Editing a nanobody against L-rhamnose mutarotase

The starting design was a nanobody modelled against a largely helical surface of L-rhamnose mutarotase from Planctomycetota. All structures and changes in binding described here were predicted by computer, and none was measured in a laboratory.

Target sequence: MVPATSRRSRSYAASSEPRVKTFAQTLDLVDDPDRIAEYERHHASVWPEVLRGLRSIGIRSMRIWRTGPRLFMVFEADDDFDPARDYQAYTDDPRCRAWDDLMRPYQRRIPTADPDDGGWWTTMDLVFDQNAAAETTTEMRTDD

Starting binder: EVQLVESGGGLVQAGGSLRLSCVASGITLADDVMAWYRQPPGNERDWVATILRDLTTYADSVKGRFTVSRDNAKNTLYLQMNSLEPEDTATYYCWDLQADIWGQGTLVTVSS

Predicted starting complex, target first:
């Protein structure tokens, strides 16, 4: 389920509690209304084995949004989550691999994806954090 | 005991057709996620198709040529393979996700 990491895969820890890492990723669907509808049917009734697999590697929540063929996913994971290690543990389960197999014909990498990355989902960079910006402004005043 | 038994493999010319069967005993297939996989000689096992009730999904390499179906009265899963190509040469396996059980495999050889 969770794709392979890119060189820019960084978690975005919230400055509040609880201690979790947040990941944001994007992926496209094949731009065909029937395939989009099938993708959504699969996700309306995700296999219990897949849900258990995600929790077993420390993913606490995952939500996927769609506009047209574009997907946006946000997930929260345990503070010690390591995408390379933990994705491999997830895919060691043949049922989780079967879900990944099932998803392949619906999915297309976004146009800017690095073709040498092994995963489908592209990790997105954090470009603004309201709380981090406020802290930086406060420290600049303090240092002055 | 729970078993899956594939049959129907063989030697076929490119462009030909075969129908594989997977007969289940000890479980009822109707509600299970079932899949076909294949292992080409010297390669890893590749996914071919998955079925859950009426929803079937195929790997891009076989879509339009292969069809999965299920006969609940016979507790049997089928794979109809048309327009076969040499690249389809492999041992074909059926798999029941819930039971996590594979069949023994049936060899398909497509000659050019």
């Amino acid at each position: 389920m969770v794709p392979a990491t890119s060189r820019r895969s960084r978690s975005y820890a919230a400055s509040s509690e609880p201690r979790v890492k947040t990941f944001a990723q994007t992926l496209d669907l094949v731009d065909d209304p029937d395939r989009i509808a099938e993708y959504e049917r699969h996700h309306a009734s995700v296999w219990p084995e897949v849900l258990r697999g995600l929790r077993s590697i420390g993913i606490r929540s995952m939500r996927i949004w769609r506009t047209g063929p574009r997907l946006f996913m946000v997930f929260e994971a345990d503070d010690d989550f390591d995408p390379a290690r933990d994705y491999q543990a997830y895919t060691d389960d043949p049922r989780c691999r079967a879900w990944d197999d099932l998803m392949r014909p619906y999915q297309r990498r976004i146009p800017t994806a690095d073709p040498d990355d092994g995963g489908w989902w592209t990790t997105m960079d954090l470009v603004f954090d309201q709380n981090a910006a406020a802290e930086t402004t406060t420290e600049m005043r303090t240092d002055d | 005991e729970v078993q899956l038994v594939e049959s129907g493999g063989g030697l076929v010319q490119a462009g030909g057709s075969l129908r594989l069967s997977c007969v289940a005993s000890g479980i009822t297939l109707a509600d299970d996620v079932m899949a076909w996989y294949r292992q080409p000689p010297g390669n890893e096992r590749d996914w071919v198709a998955t079925i859950l009730r009426d929803l079937t999904t195929y790997a891009d390499s076989v879509k339009g040529r292969f069809t999965v179906s299920r006969d609940n009265a016979k507790n049997t899963l089928y794979l109809q393979m048309n327009s076969l190509e040499p690249e389809d040469t492999a041992t074909y396996y059926c798999w029941d996700l819930q039971a996590d059980i594979w069949g023994q495999g049936t060899l398909v050889t497509v000659s050019s």

Residues are numbered sequentially along each chain, not by an antibody scheme. The binder's V33 in CDR1 and L97 in CDR3 lay against target W47, while W95, L97, Q98 and D100 of CDR3 gathered around target R95. In CDR2, L55 met target E38 and H42, and T50 and T57 met target L102. The framework took part too: Y37 hydrogen-bonded to target D101, and the binder's own W47 rested on target D101, L102 and P105. Each variant was made from the best design so far, the incumbent, and compared with it.

The first variant combined L97I and Q98L in CDR3. Binder L97 had touched target W47, E49 and R95, and both old residues had made backbone hydrogen bonds to that arginine. Relative to the incumbent, the pair made the predicted interaction much weaker. No reliable pose emerged, so neither edit could be singled out.

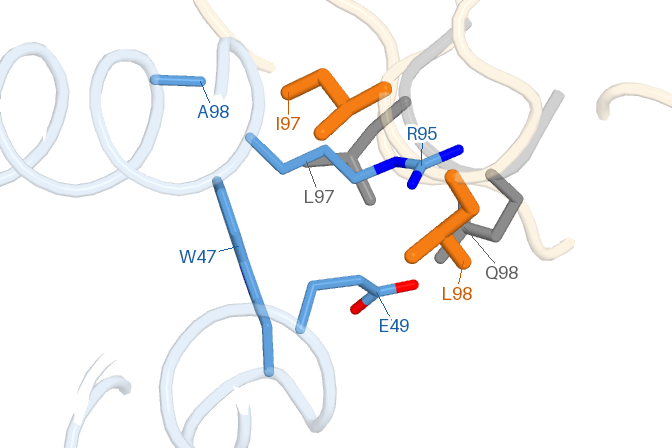
L97I and Q98L laid onto the earlier pose, with old side chains gray, new ones orange, and target W47, E49, R95 and A98 blue. These views use one predicted model apiece and draw its polar contacts as dashes; only those that persist from model to model count as bonds in the text.

The binder was next altered by Y58R in CDR2 and L97H. Y58 had only grazed target P105, whereas L97 had lain against target W47, E49 and R95. The modelled grip was greatly loosened, and the binder could not be placed with confidence. A polar histidine may have suited the tryptophan poorly, though the added arginine could also have been responsible.

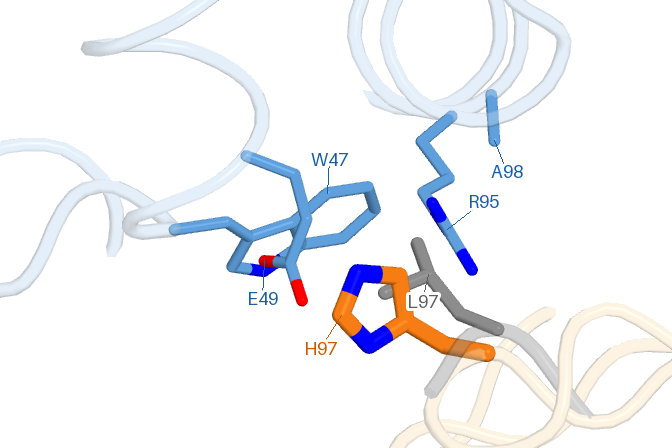
L97H laid onto the earlier pose, beside target W47, E49, R95 and A98.

V33M lengthened the CDR1 side chain that rested on target W47. Carrying it, the binder formed a predicted interaction far weaker than the incumbent's. With no dependable pose, one could only infer that methionine was too long for the space beside the ring.

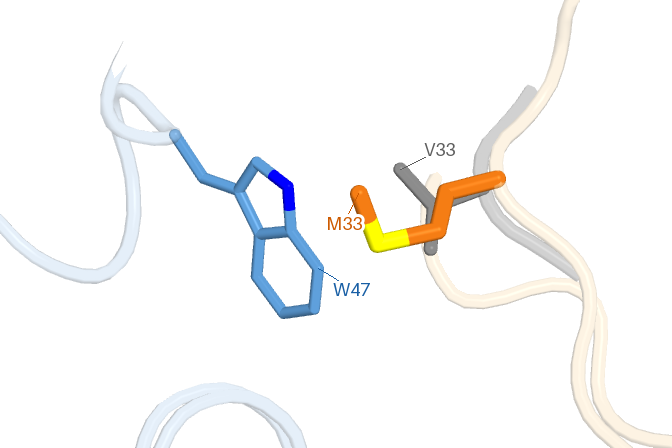
V33M laid onto the earlier pose, beside target W47.

V33P and L97I together changed the binder residues at target W47, of which the leucine had also reached target E49 and R95. These edits made the predicted interaction stronger, and the variant became the incumbent. P33 kept the contact with target W47, and I97 lay against target W47, R95 and A98. The backbone hydrogen bonds from binder positions 97 and 98 to target R95 were lost. Proline and the β-branched isoleucine both restrict the backbone and may have steadied the loops, but their separate contributions were unknown.

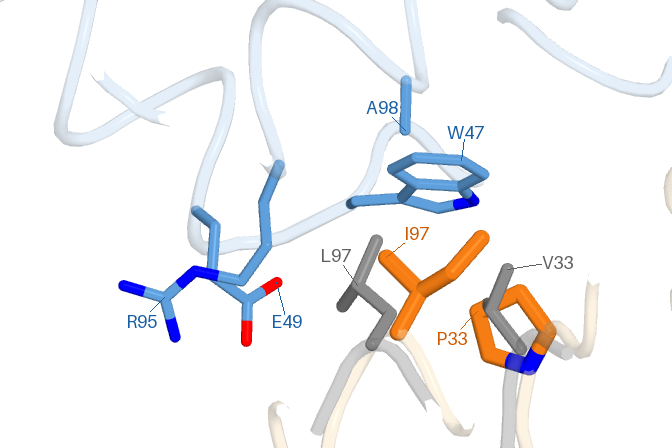
V33P and L97I with target W47, E49, R95 and A98.

The new incumbent was altered by Q98L, at a glutamine that now only brushed target E49 and R95. Its computed grip was sharply loosened, leaving no trustworthy pose. Such light contacts did not explain the loss, but the result suggested that Q98L could have accounted for the first variant's decline.

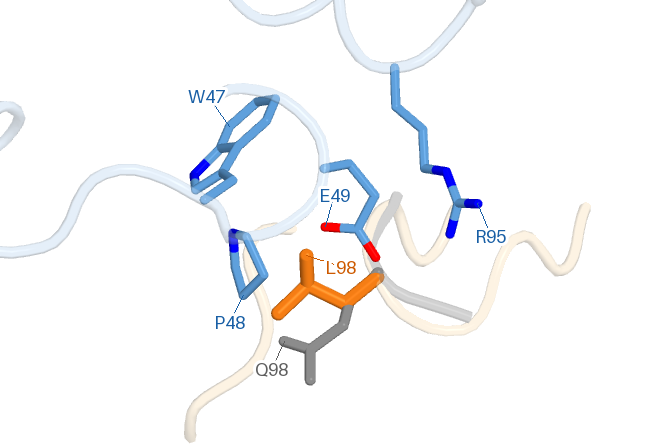
Q98L with target W47, P48, E49 and R95.

L52M and T57I came together in CDR2. L52 had skimmed target W47, while T57 had sat against target L102, P105 and Y106, hydrogen-bonding to the tyrosine. With both edits, the binder formed a much weaker predicted interaction than the incumbent, and its placement was uncertain. Either the longer methionine or the bulkier isoleucine might have crowded the interface.

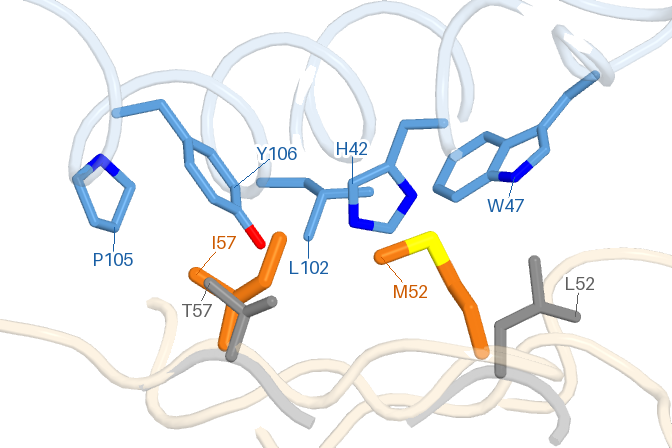
L52M and T57I laid onto the earlier pose, near target H42, W47, L102, P105 and Y106.

D54Y replaced a CDR2 aspartate that formed a salt bridge with target R41. Relative to the incumbent, it made the modelled interaction far weaker. No convincing pose was found. A neutral tyrosine cannot balance arginine's charge, so the missing salt bridge was a likely cause.

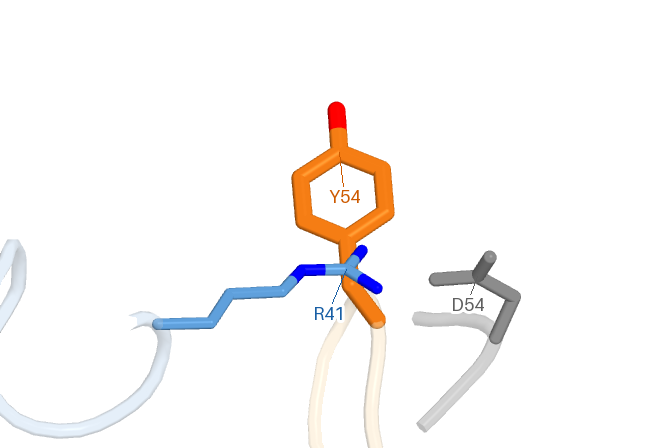
D54Y laid onto the earlier pose, beside target R41.

The binder was then altered by Q98Y, again at the glutamine lightly touching target E49 and R95. Its predicted hold was greatly loosened, with no clear pose. The contacts still offered no explanation, although leucine and tyrosine are both more hydrophobic than glutamine and might have disturbed the shape of CDR3.

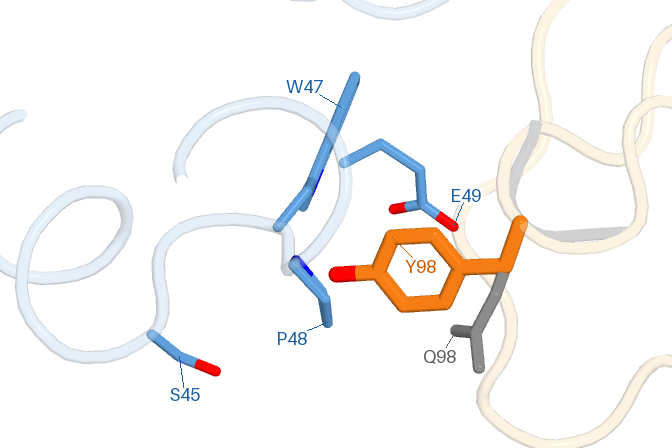
Q98Y laid onto the earlier pose, near target S45, W47, P48 and E49.

L55V shortened a CDR2 leucine that, in the incumbent, lay across target E38, R41 and H42. Carrying valine, the binder was predicted to interact far more weakly, and it had no reliable placement. Even charged residues offer nonpolar carbon chains to lean on, and valine probably lacked the reach to cover them along this helix.

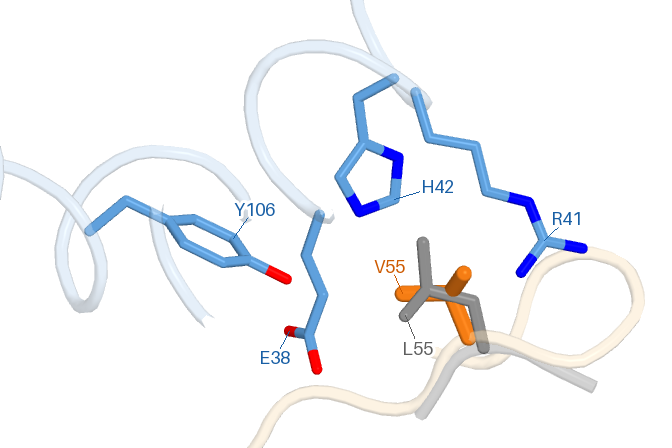
L55V laid onto the earlier pose, near target E38, R41, H42 and Y106.

T57A trimmed the binder threonine that contacted target L102, P105 and Y106 and hydrogen-bonded to the last of these. Relative to the incumbent, the edit made the computed interaction stronger, and it was carried forward. A57 only grazed the same residues, and the hydrogen bond was gone. The contacts alone did not explain the gain; perhaps a smaller side chain let the surrounding interface settle more comfortably.

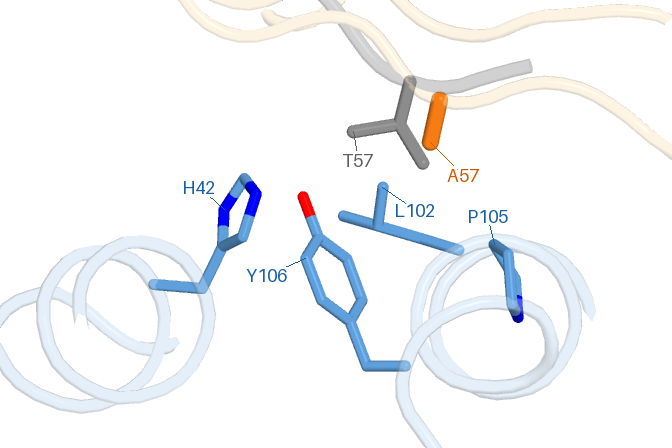
T57A with target H42, L102, P105 and Y106.

This design was altered by W95L in CDR3, where the tryptophan had covered target P94, R95 and A98. The predicted grip was severely loosened, and no pose could be trusted. Leucine presumably could not replace the broad, flat ring, a shape well suited to lying against proline and arginine.

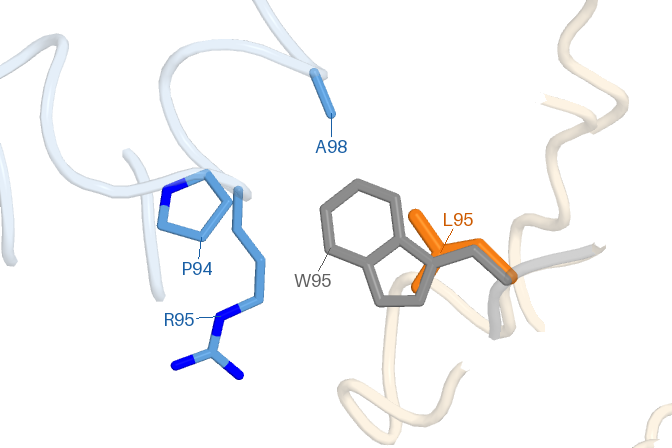
W95L laid onto the earlier pose, beside target P94, R95 and A98.

A57M put a long side chain where the binder's alanine had just reached target L102, P105 and Y106. With methionine there, the binder formed a far weaker modelled interaction than the incumbent. It adopted a different pose, with M57 brushing target A98 and D101. This fitted the idea of limited room at position 57, as had the earlier variant containing isoleucine.

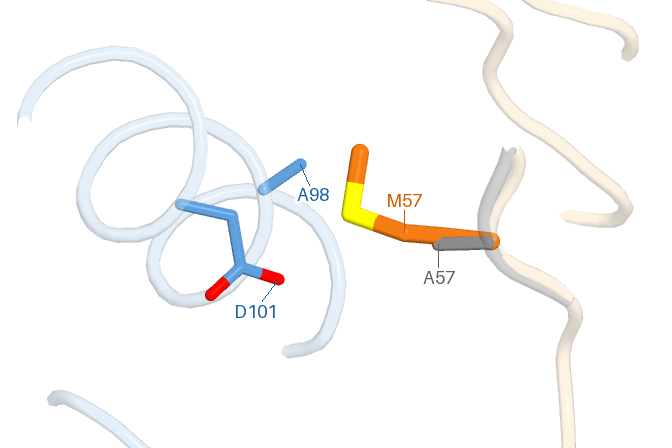
A57M near target A98 and D101, with the old binder laid onto the new pose.

P33G removed the CDR1 proline ring that rested on target W47. Compared with the incumbent, this made the predicted interaction much weaker. The binder shifted, leaving G33 in faint contact with target L102. Glycine offers flexibility and no side chain, so, taken with V33M, the result suggested a need for a compact nonpolar residue here.

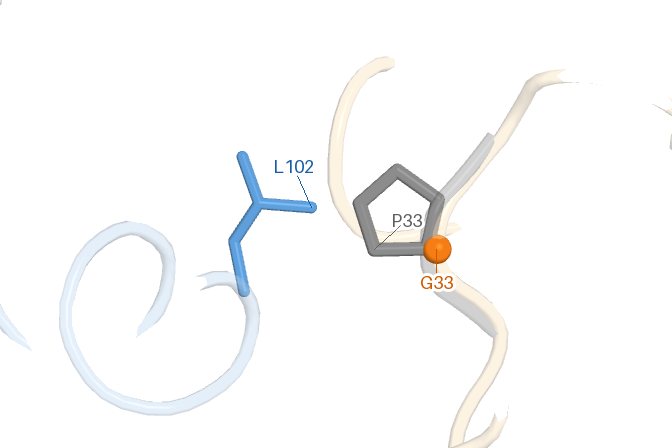
P33G near target L102, with the old binder laid onto the new pose.

The binder was altered by D100Y, at a CDR3 aspartate lying against target R95. Its computed grip was greatly loosened. Y100 contacted target P94 and R95, but within a changed pose. The aspartate's charge may have complemented the arginine even without a salt bridge, or the ring may have been too large for the original arrangement.

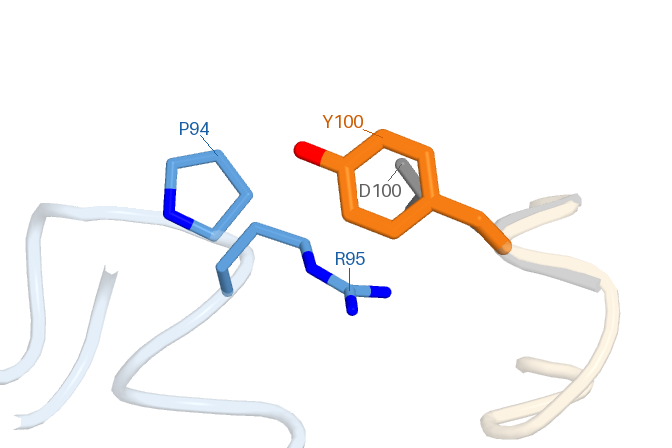
D100Y near target P94 and R95, with the old binder laid onto the new pose.

L52N placed an amide in CDR2 where leucine had made only glancing contact with target H42 and W47. Carrying it, the binder formed a stronger predicted interaction than the incumbent and took its place. N52 hydrogen-bonded to target H42 and W47 and fitted closely against both, as well as target L102. Histidine and tryptophan have ring nitrogens able to form hydrogen bonds, and asparagine probably helped by satisfying them at a size close to leucine's.

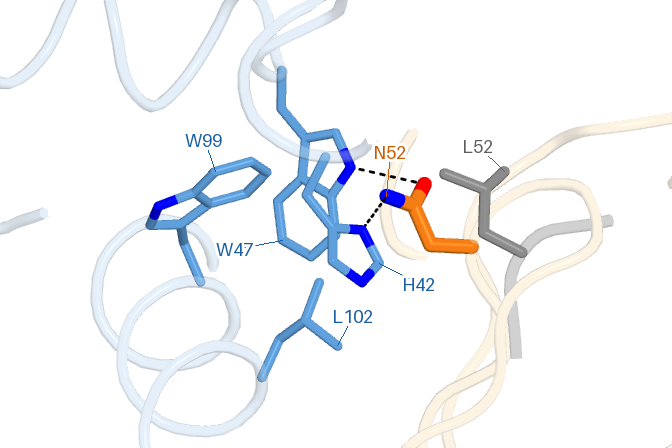
L52N with target H42, W47, W99 and L102.

T56I in CDR2 was paired with I97L in CDR3. T56 had skirted target E38 and Y106, and I97 had leaned on target W47 and R95. The pair made the predicted interaction neither appreciably stronger nor weaker, so the incumbent stayed. I56 had no lasting target contact, L97 touched target W47 and regained the backbone hydrogen bond to target R95, and binder A57 settled against target Y106. Both edits seemed tolerated, although opposing effects could have cancelled.

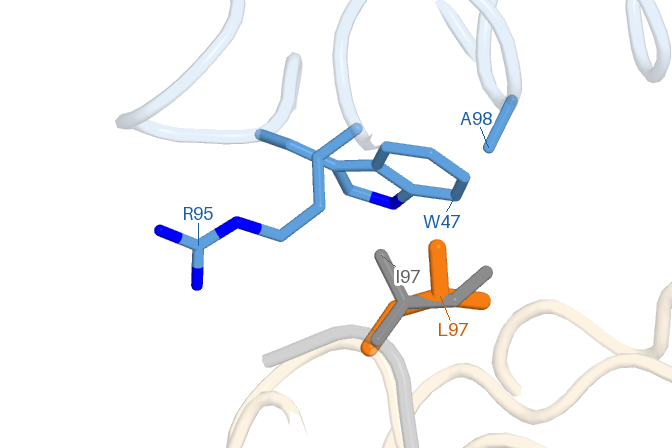
I97L with target W47, R95 and A98.

The binder was also altered by N52L and I97L, restoring the starting leucines. N52 had hydrogen-bonded to target H42 and W47, and I97 had contacted target W47 and R95. The modelled grip was greatly loosened. In a different pose, L52 lay on target P105 and Y106, and L97 on target D101 and L102. Since I97L had appeared tolerable alongside N52, losing the asparagine's hydrogen bonds was a plausible cause, though the edits may have acted jointly.

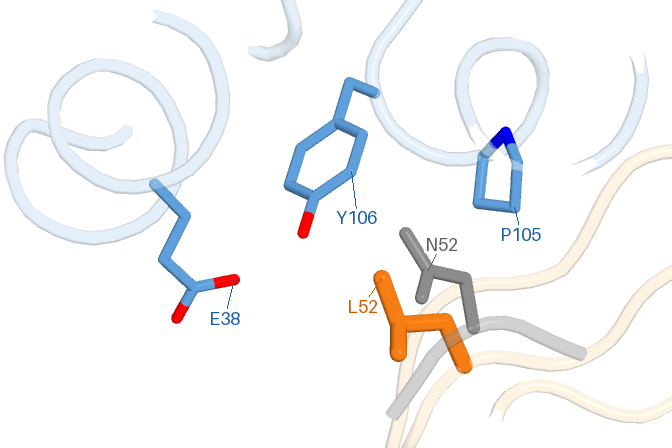
N52L near target E38, P105 and Y106, with the old binder laid onto the new pose.

The best design overall therefore carried V33P, L52N, T57A and L97I. It was predicted to bind far better than the starting design, and its interface was modelled with confidence.

Final binder: EVQLVESGGGLVQAGGSLRLSCVASGITLADDPMAWYRQPPGNERDWVATINRDLTAYADSVKGRFTVSRDNAKNTLYLQMNSLEPEDTATYYCWDIQADIWGQGTLVTVSS

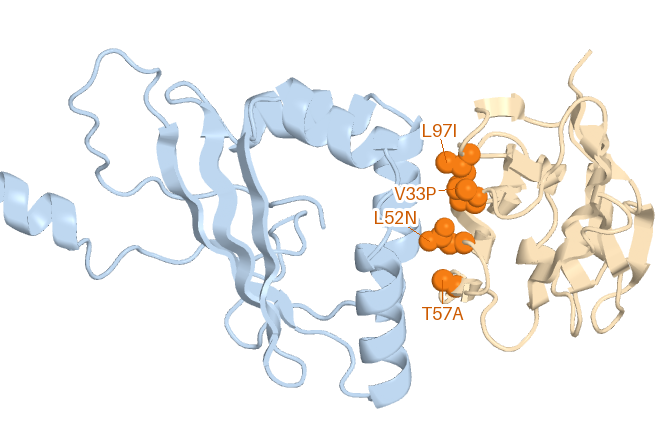
The whole final complex, with the target pale blue, the binder pale orange, and side chains that differ from the start as orange spheres.

Around target W47, the predictions favored a compact nonpolar residue at binder position 33 and a branched aliphatic one at 97, with proline and isoleucine gaining as a pair. They favored asparagine at binder position 52, hydrogen-bonding to target H42 and W47, and a small alanine at 57. They also favored keeping the binder's acidic D54 opposite target R41, its L55 along the same helix, and its aromatic W95 and acidic D100 beside target R95. Binder Y37, W47 and T50 maintained contacts with the helix bearing target D101 and L102, but were never varied.

The changes to avoid, by these predictions, were methionine or glycine at binder position 33, bulk at 57, smaller side chains at 55 and 95, and tyrosine in place of D54 or D100. Leucine and tyrosine were also strongly disfavored in place of binder Q98, even though that glutamine hardly met the target.